Designing a minibinder against a DUF4258 domain-containing protein

A surface that mixes aromatic rings and prolines with lysines and arginines poses a chemical problem. A binder must cover the nonpolar parts without stranding charges or hydrogen-bonding groups away from water. The site considered here, on a DUF4258 domain-containing protein from the Parcubacteria group, presented that mixture across helices, strands and loops. All structures and binding effects below were computed, and none was tested by experiment.

Target sequence: MQKKNPLFPQKPALKWTMHVKGKMRFYGLSESRVKRVIAHPERAEAGIAPKTTAVMQPITKKGKITQEIWVMYQDKKTQRTIITAWRYPGKSPVRETIPIPGNIRDELQREGYLT

Starting binder sequence: QDLSGFTHEERIEYFDGLSALINGTPEARQILEGLTPESKEKLIAIARRYFPDEDAALVEKLVAAQ

Predicted complex (target, then binder):
Amino acid sequence: MQKKNPLFPQKPALKWTMHVKGKMRFYGLSESRVKRVIAHPERAEAGIAPKTTAVMQPITKKGKITQEIWVMYQDKKTQRTIITAWRYPGKSPVRETIPIPGNIRDELQREGYLT
Amino acid sequence: QDLSGFTHEERIEYFDGLSALINGTPEARQILEGLTPESKEKLIAIARRYFPDEDAALVEKLVAAQ
């Protein structure tokens, strides 16, 4: 029998890249919002870089998904690096490649996140 | 599909422009200066479809001021 449920959840130390800070400003995403997507994702997929995870929460309007908020991060031991975040218009297909915008993919490649 | 008659690529392109307008980023000025009657109409339609009503109203106000 396992004793679980420490009084407080375990959290890794968060590192916010310059890239994600720029995207958070551009898309109007707070740290709190990004943390919420990571903590309670509706979908979790492999990211586009080695050892990365992409997670999503939808936004609804009148009962219909109108946006998805995506966050991509990488975990190492006790550190989580939040690499990028974006908003996707509408609902992306399930179990296909994550709907990362081409400009973000290009930026991440230039910055060395995809190697 | 036919949610607004926009392709996937058109939705992404206009969506980023709307994000800049709604959040007041430096890119917003260039977007407003480059509006055409067609792009104004498309921005408003996408805002009404994919953004909360108060954000769509902001977009309509901003593009009307041009």
């Amino acid at each position: 029998m396992q004793k679980k449920n420490p009084l407080f959840p375990q959290k890794p130390a968060l590192k916010w890249t310059m890239h994600v800070k720029g995207k958070m400003r551009f898309y109007g995403l707070s740290e709190s919002r990004v943390k919420r997507v990571i903590a309670h994702p509706e979908r979790a997929e492999a990211g586009i870089a080695p050892k990365t995870t992409a997670v999503m929460q939808p936004i609804t309007k009148k009962g219909k998904i109108t946006q998805e908020i995506w966050v991509m991060y990488q975990d190492k031991k006790t550190q989580r690096t939040i690499i990028t975040a974006w908003r996707y218009p509408g609902k992306s297909p399930v179990r296909e490649t994550i709907p990362i915008p081409g400009n973000i993919r290009d930026e991440l490649q230039r910055e060395g996140y995809l190697t | 599909q036919d949610l607004s008659g926009f392709t996937h690529e058109e939705r992404i392109e206009y969506f980023d422009g709307l994000s800049a307008l709604i959040n007041g980023t430096p890119e917003a000025r260039q977007i407003l200066e480059g509006l055409t009657p067609e792009s104004k109409e498309k921005l408003i339609a996408i805002a009404r479809r994919y953004f909360p009503d108060e954000d769509a109203a902001l977009v309509e106000k901003l593009v009307a001021a041009q």

The binder had 66 residues. Its first helix lay against the target's F26 and Y27 and the strand bearing R87, Y88 and P89, while the end of its third helix and the residues just beyond met the target's K61, T66 and Q67. Each step altered the best binder so far, called the incumbent, and was compared with it.

The first step, D16F, was predicted to weaken binding. D16, in helix 1, had rested against the target's F26 and Y27 and hydrogen-bonded to Y27. A phenyl ring might seem a natural partner for these aromatics, but it cannot make that bond, which may explain the loss. The variant could not be placed reliably on the target, and the starting design remained the incumbent.

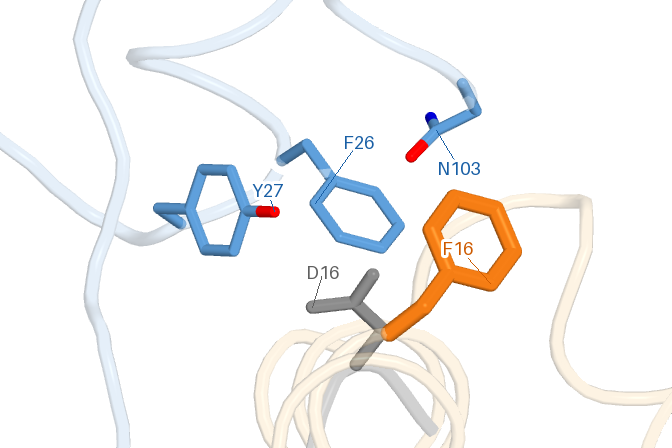
D16F beside the target's F26, Y27 and N103, with the old side chain in gray, the new one in orange and target residues in blue. In every panel, a dashed line is a polar contact in that particular model; the description keeps to bonds found in a majority of the models.

E27R, in helix 2, also underperformed in silico and was dropped. The glutamate had touched the target's F26, and the arginine variant had no dependable bound structure. Added positive charge may have been unwelcome near this basic site, although the contacts did not establish a cause.

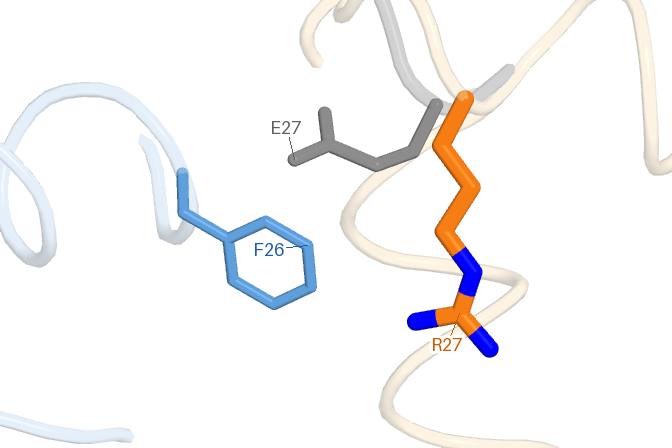
E27R with the target's F26.

With S19M, the binder was predicted to bind better. The small serine in helix 1 had reached only the target's Y27, whereas methionine spanned F26, Y27 and R87. Its greater reach probably outweighed the loss of the binder's A20 contact with target F26 and of the bond from binder N23 to the Y27 backbone. This became the incumbent.

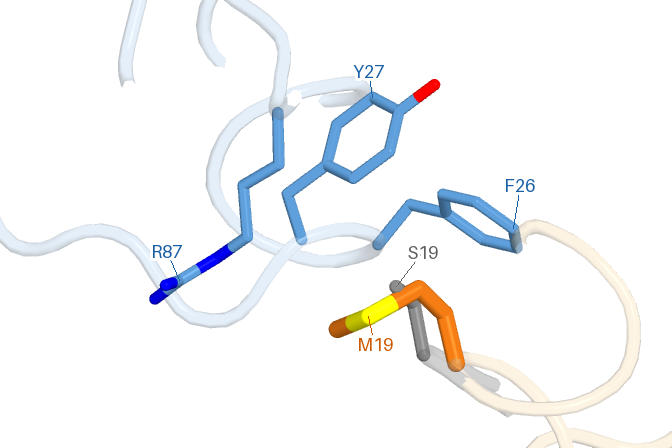
S19M among the target's F26, Y27 and R87.

The pair D16E/M19K was far inferior by the score. Binder D16 had hydrogen-bonded to the target's Y27, and M19 had covered the neighboring aromatic patch. Lysine would bring a positive charge near target R87, and glutamate would shift the carboxylate outward. With no trustworthy model of the complex, neither change could be singled out, and both were discarded.

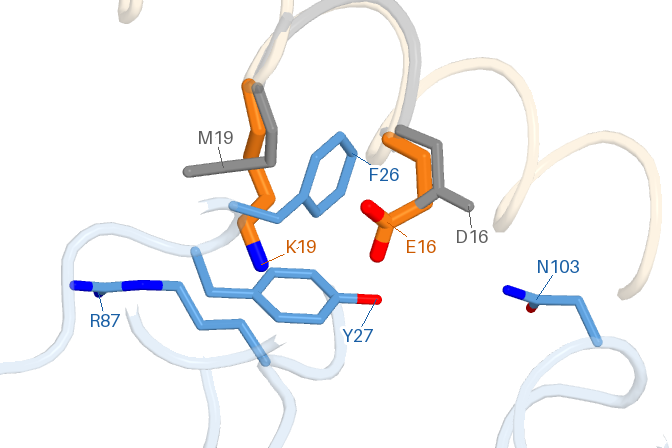
D16E/M19K laid onto the earlier design's pose, with the target's F26, Y27, R87 and N103.

F15T/N23F, both in helix 1, was predicted to diminish binding sharply. F15 had lain against the target's Q67, R87 and P89, and N23 had hydrogen-bonded to the backbone of F26. The pair removed both a broad ring and a polar anchor, and the binder's placement became uncertain. The incumbent stood.

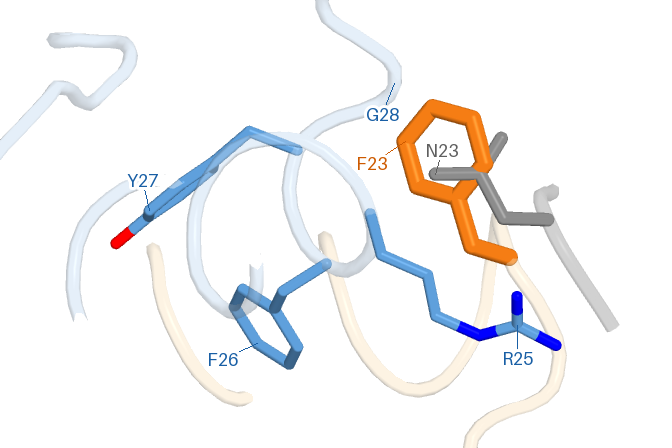
N23F near the target's R25, F26, Y27 and G28.

Q1E/I12F left predicted binding about the same. At the binder's N-terminus, glutamine had grazed the target's K64, and glutamate found no steady partner. In helix 1, I12 had touched target Y88 and P89, and phenylalanine extended this to W86, P99, I100 and P101. The binder's L3 gained contact with target P89 while its Y50 lost it. A wider footprint brought no net advantage, so the pair was not kept.

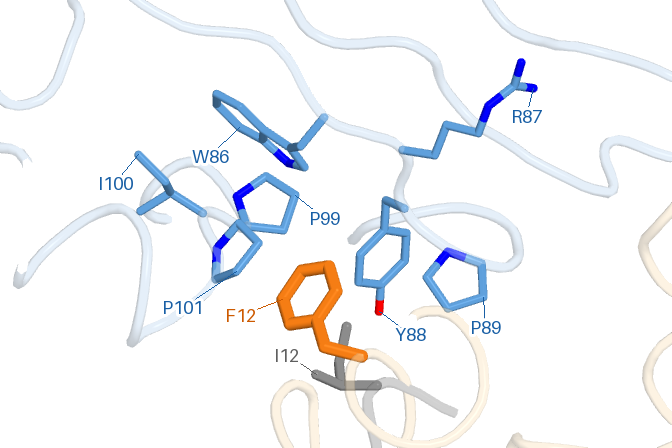
I12F with the target's W86, Y88, P89 and P99 through P101.

G5D outperformed the incumbent in silico and replaced it. Neither residue at this position, in the binder's opening loop, made steady contact with the target, so the contacts did not explain the gain. A more restricted backbone or long-range attraction to the basic site was possible.

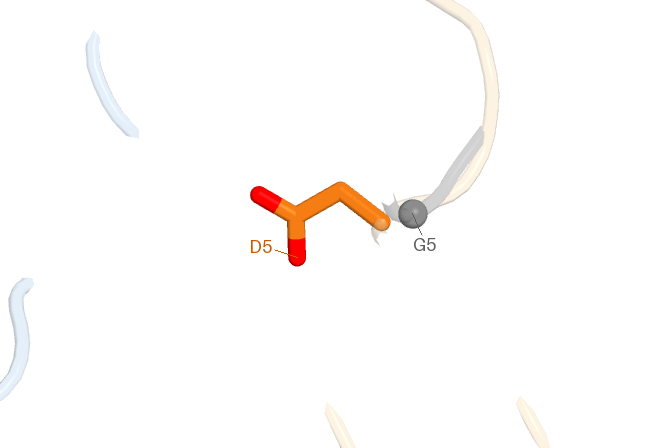
G5D, with no target residue close enough to be drawn.

R11F was predicted to bind far worse and was rejected. In the incumbent, this helix 1 arginine had touched the target's P89 and hydrogen-bonded to its backbone. Phenylalanine kept the contact but could not donate the bond. The binder's H8 also lost its bond to target Y88, though T25 gained contact with target F26. Nonpolar contact alone seemed a poor substitute here.

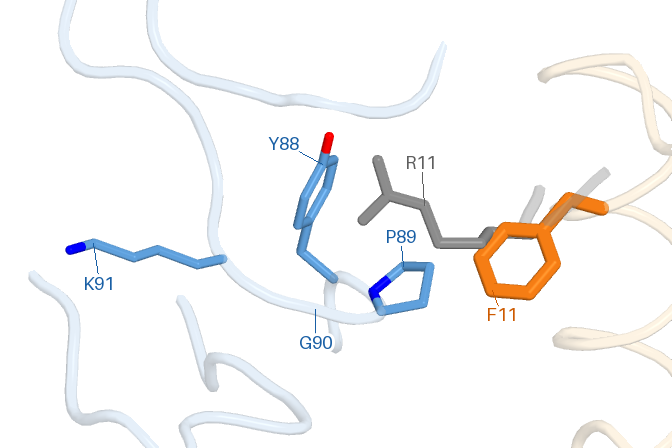
R11F beside the target's Y88, P89, G90 and K91.

Tried alone, N23F was predicted to weaken binding greatly. The ring removed the amide that had bonded to the target's F26 backbone, and no reliable complex emerged. This change was discarded, and it could have accounted for the earlier F15T/N23F result by itself, leaving the effect of F15T unknown.

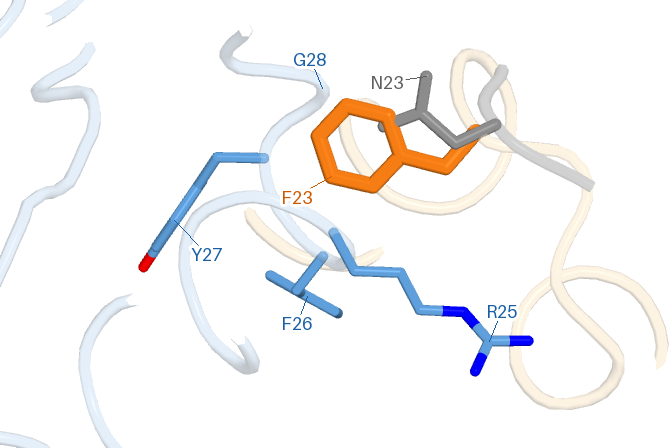
N23F laid onto the earlier design's pose, with the target's R25, F26, Y27 and G28.

N23L likewise underperformed by a wide margin in silico. Leucine is close to asparagine in size, yet it only brushed the target's R25 through G28. The binder's R11 and I12 lost their interactions with target P89, and M19 left target F26, although I12 reached target P101. Both substitutions at position 23 thus pointed to the hydrogen bond, more than size, as what mattered. Asparagine stayed.

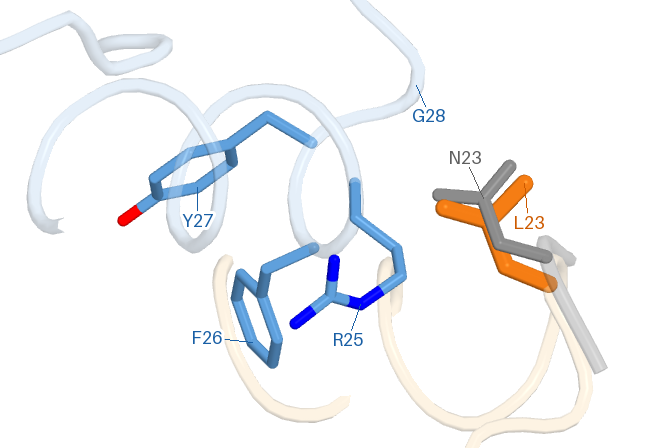
N23L with the target's R25, F26, Y27 and G28.

D16Q/Y50L was predicted to boost binding substantially and became the incumbent. In the preceding model, D16 had touched the target's F26 but no longer bonded to Y27. Glutamine did both, perhaps because a longer, neutral amide suited the aromatic patch. In helix 3, leucine kept tyrosine's contact with target T66 and its backbone bond to Q67, traded G90 for P89, and added a backbone bond to T66. The binder's F15 and T25 gained contacts with target Y88 and F26, respectively, while H8 drew away from Y88 and R11 lost its bond to P89. The gain could not be divided between the changes.

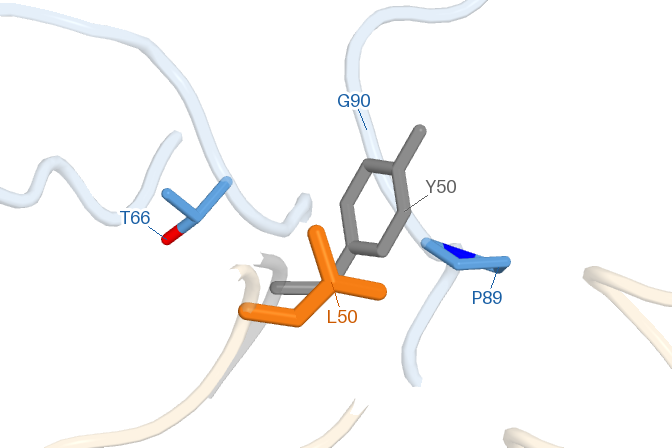
Y50L beside the target's T66, P89 and G90.

The triple change I12L/A20I/E27V proved far inferior by the score. Binder I12 had rested on the target's P89, while A20 and E27 had only skimmed F26. Extra bulk, altered branching or lost negative charge could each have mattered, but the complex was too uncertain to tell. None was carried forward.

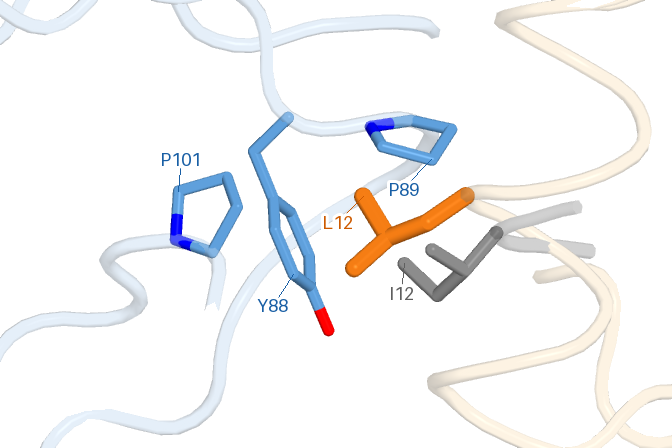
I12L with the target's Y88, P89 and P101.

H8E was predicted to strengthen binding and was adopted. The histidine in helix 1 had by now made only slight contact with the target's Y88. Glutamate lay against that ring, hydrogen-bonded to it and formed a salt bridge with target R95, a plausible source of the gain. The binder's R11 and I12 also engaged Y88, and Q16 bonded to target N103, while F15 left Y88 and L50 lost its backbone bond to target T66.

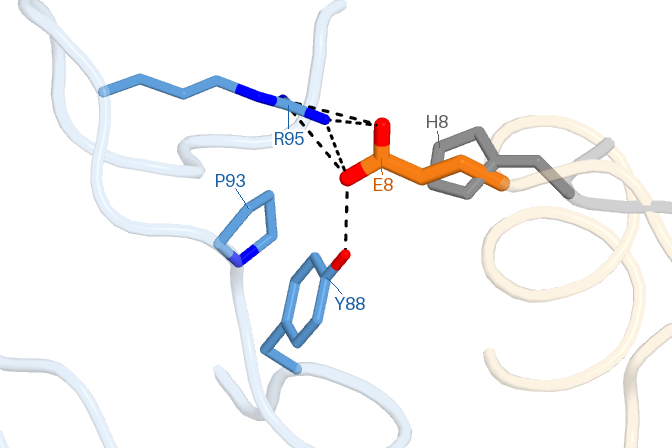
H8E with the target's Y88, P93 and R95.

R49E/F51L/P52S performed much like the incumbent in silico and was not retained. At the end of helix 3, R49 had lightly touched the target's K61 and T66, and glutamate formed a salt bridge with K64. In the following loop, leucine preserved the backbone bond to target K61, and serine grazed K61 where proline had made no steady contact. Binder N23 gained contact with target F26, but Q16 lost target N103 and M19 lost target R87. These losses may have offset a salt bridge that had to compete with water.

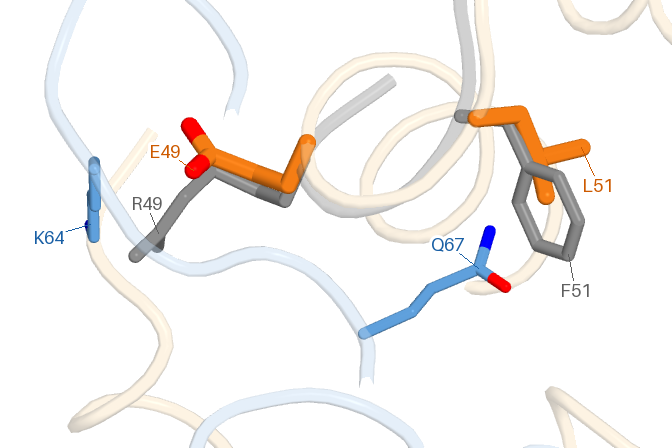
R49E and F51L with the target's K64 and Q67.

L50Y/F51L/E54D was superior by the score and took over as incumbent. The restored tyrosine touched the target's G90 as well as T66 and P89, and the backbone bonds from positions 50 and 51 to target Q67 and K61 persisted. Position 54, in helix 4, had no steady target contact before or after, and binder M19 lost target R87. These modest shifts did not clearly explain the gain, though the return to tyrosine suggested that leucine had not been essential to the earlier improvement.

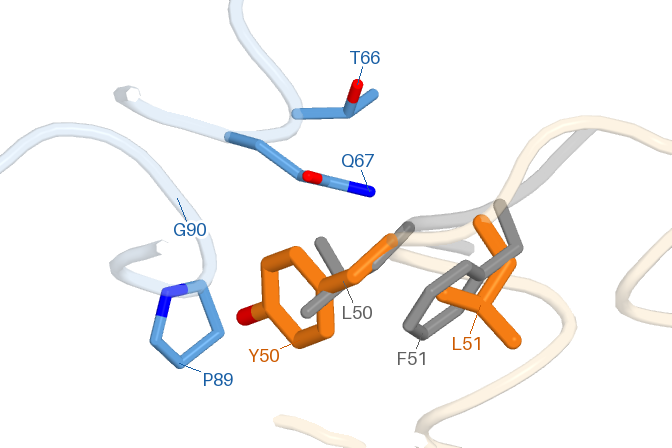
L50Y and F51L with the target's T66, Q67, P89 and G90.

M19N/Y50F made little difference to predicted binding. Asparagine still reached the target's F26 and Y27, phenylalanine reproduced tyrosine's contacts, and binder F15 regained target Y88. Apparently neither a nonpolar residue at 19 nor the hydroxyl at 50 was indispensable. The incumbent was unchanged.

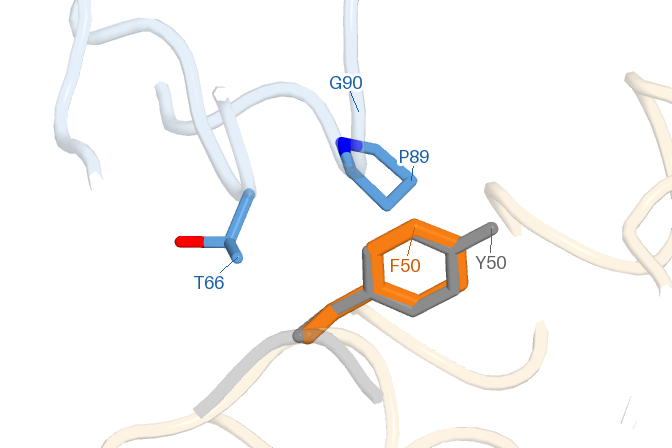
Y50F beside the target's T66, P89 and G90.

For R11E/A20I, binding was predicted to be far worse, and the pair was dropped. Arginine had again been bonded to the target's P89 backbone, but glutamate, unable to donate that bond, scarcely met P89. Isoleucine touched target F26 as alanine had. Binder I12 lost target P101, and Q16 lost its bond to target Y27. The result echoed R11F, although A20I may have contributed.

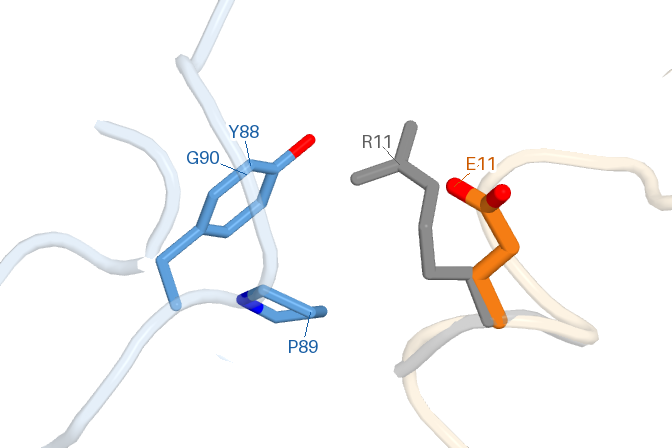
R11E with the target's Y88, P89 and G90.

The best design overall carried G5D/H8E/D16Q/S19M/F51L/E54D. It was predicted to bind far better than the start, and its interface was modeled with confidence.

Final binder sequence: QDLSDFTEEERIEYFQGLMALINGTPEARQILEGLTPESKEKLIAIARRYLPDDDAALVEKLVAAQ

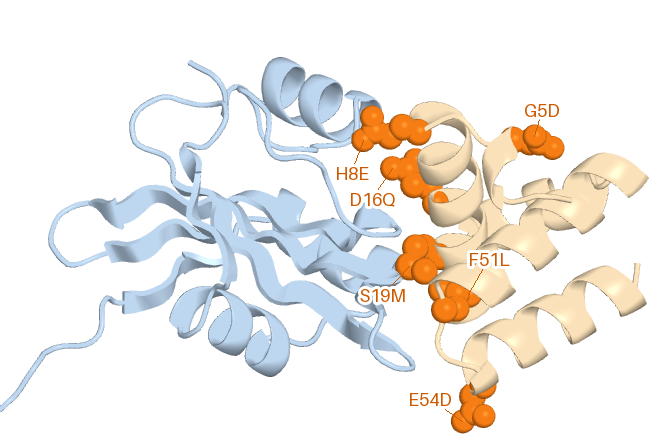
The final complex, with the target in pale blue, the binder in pale orange and side chains that differ from the start as orange spheres.

Taken together, the predictions favored a first helix that combined nonpolar contact with well-placed hydrogen bonds. On one side, they favored glutamate at binder position 8 for the target's Y88 and R95, arginine at 11 for the P89 backbone, and nonpolar residues at 12 and 15 around P89. On the other, the target's F26 and Y27 were best served by glutamine at 16, an uncharged residue larger than serine at 19, and asparagine at 23. Farther along, binder position 50 accepted an aromatic ring or leucine against target T66 and P89, supported by backbone bonds to target Q67 and K61 and a salt bridge from binder D53 to K61. Aspartate at 5 was favored without a direct contact. The predictions argued against nonpolar replacements at 11, 16 or 23 and against arginine at 27. Lysine at 19, glutamate at 11 and isoleucine at 20 also warranted caution, although they were tried only alongside other changes.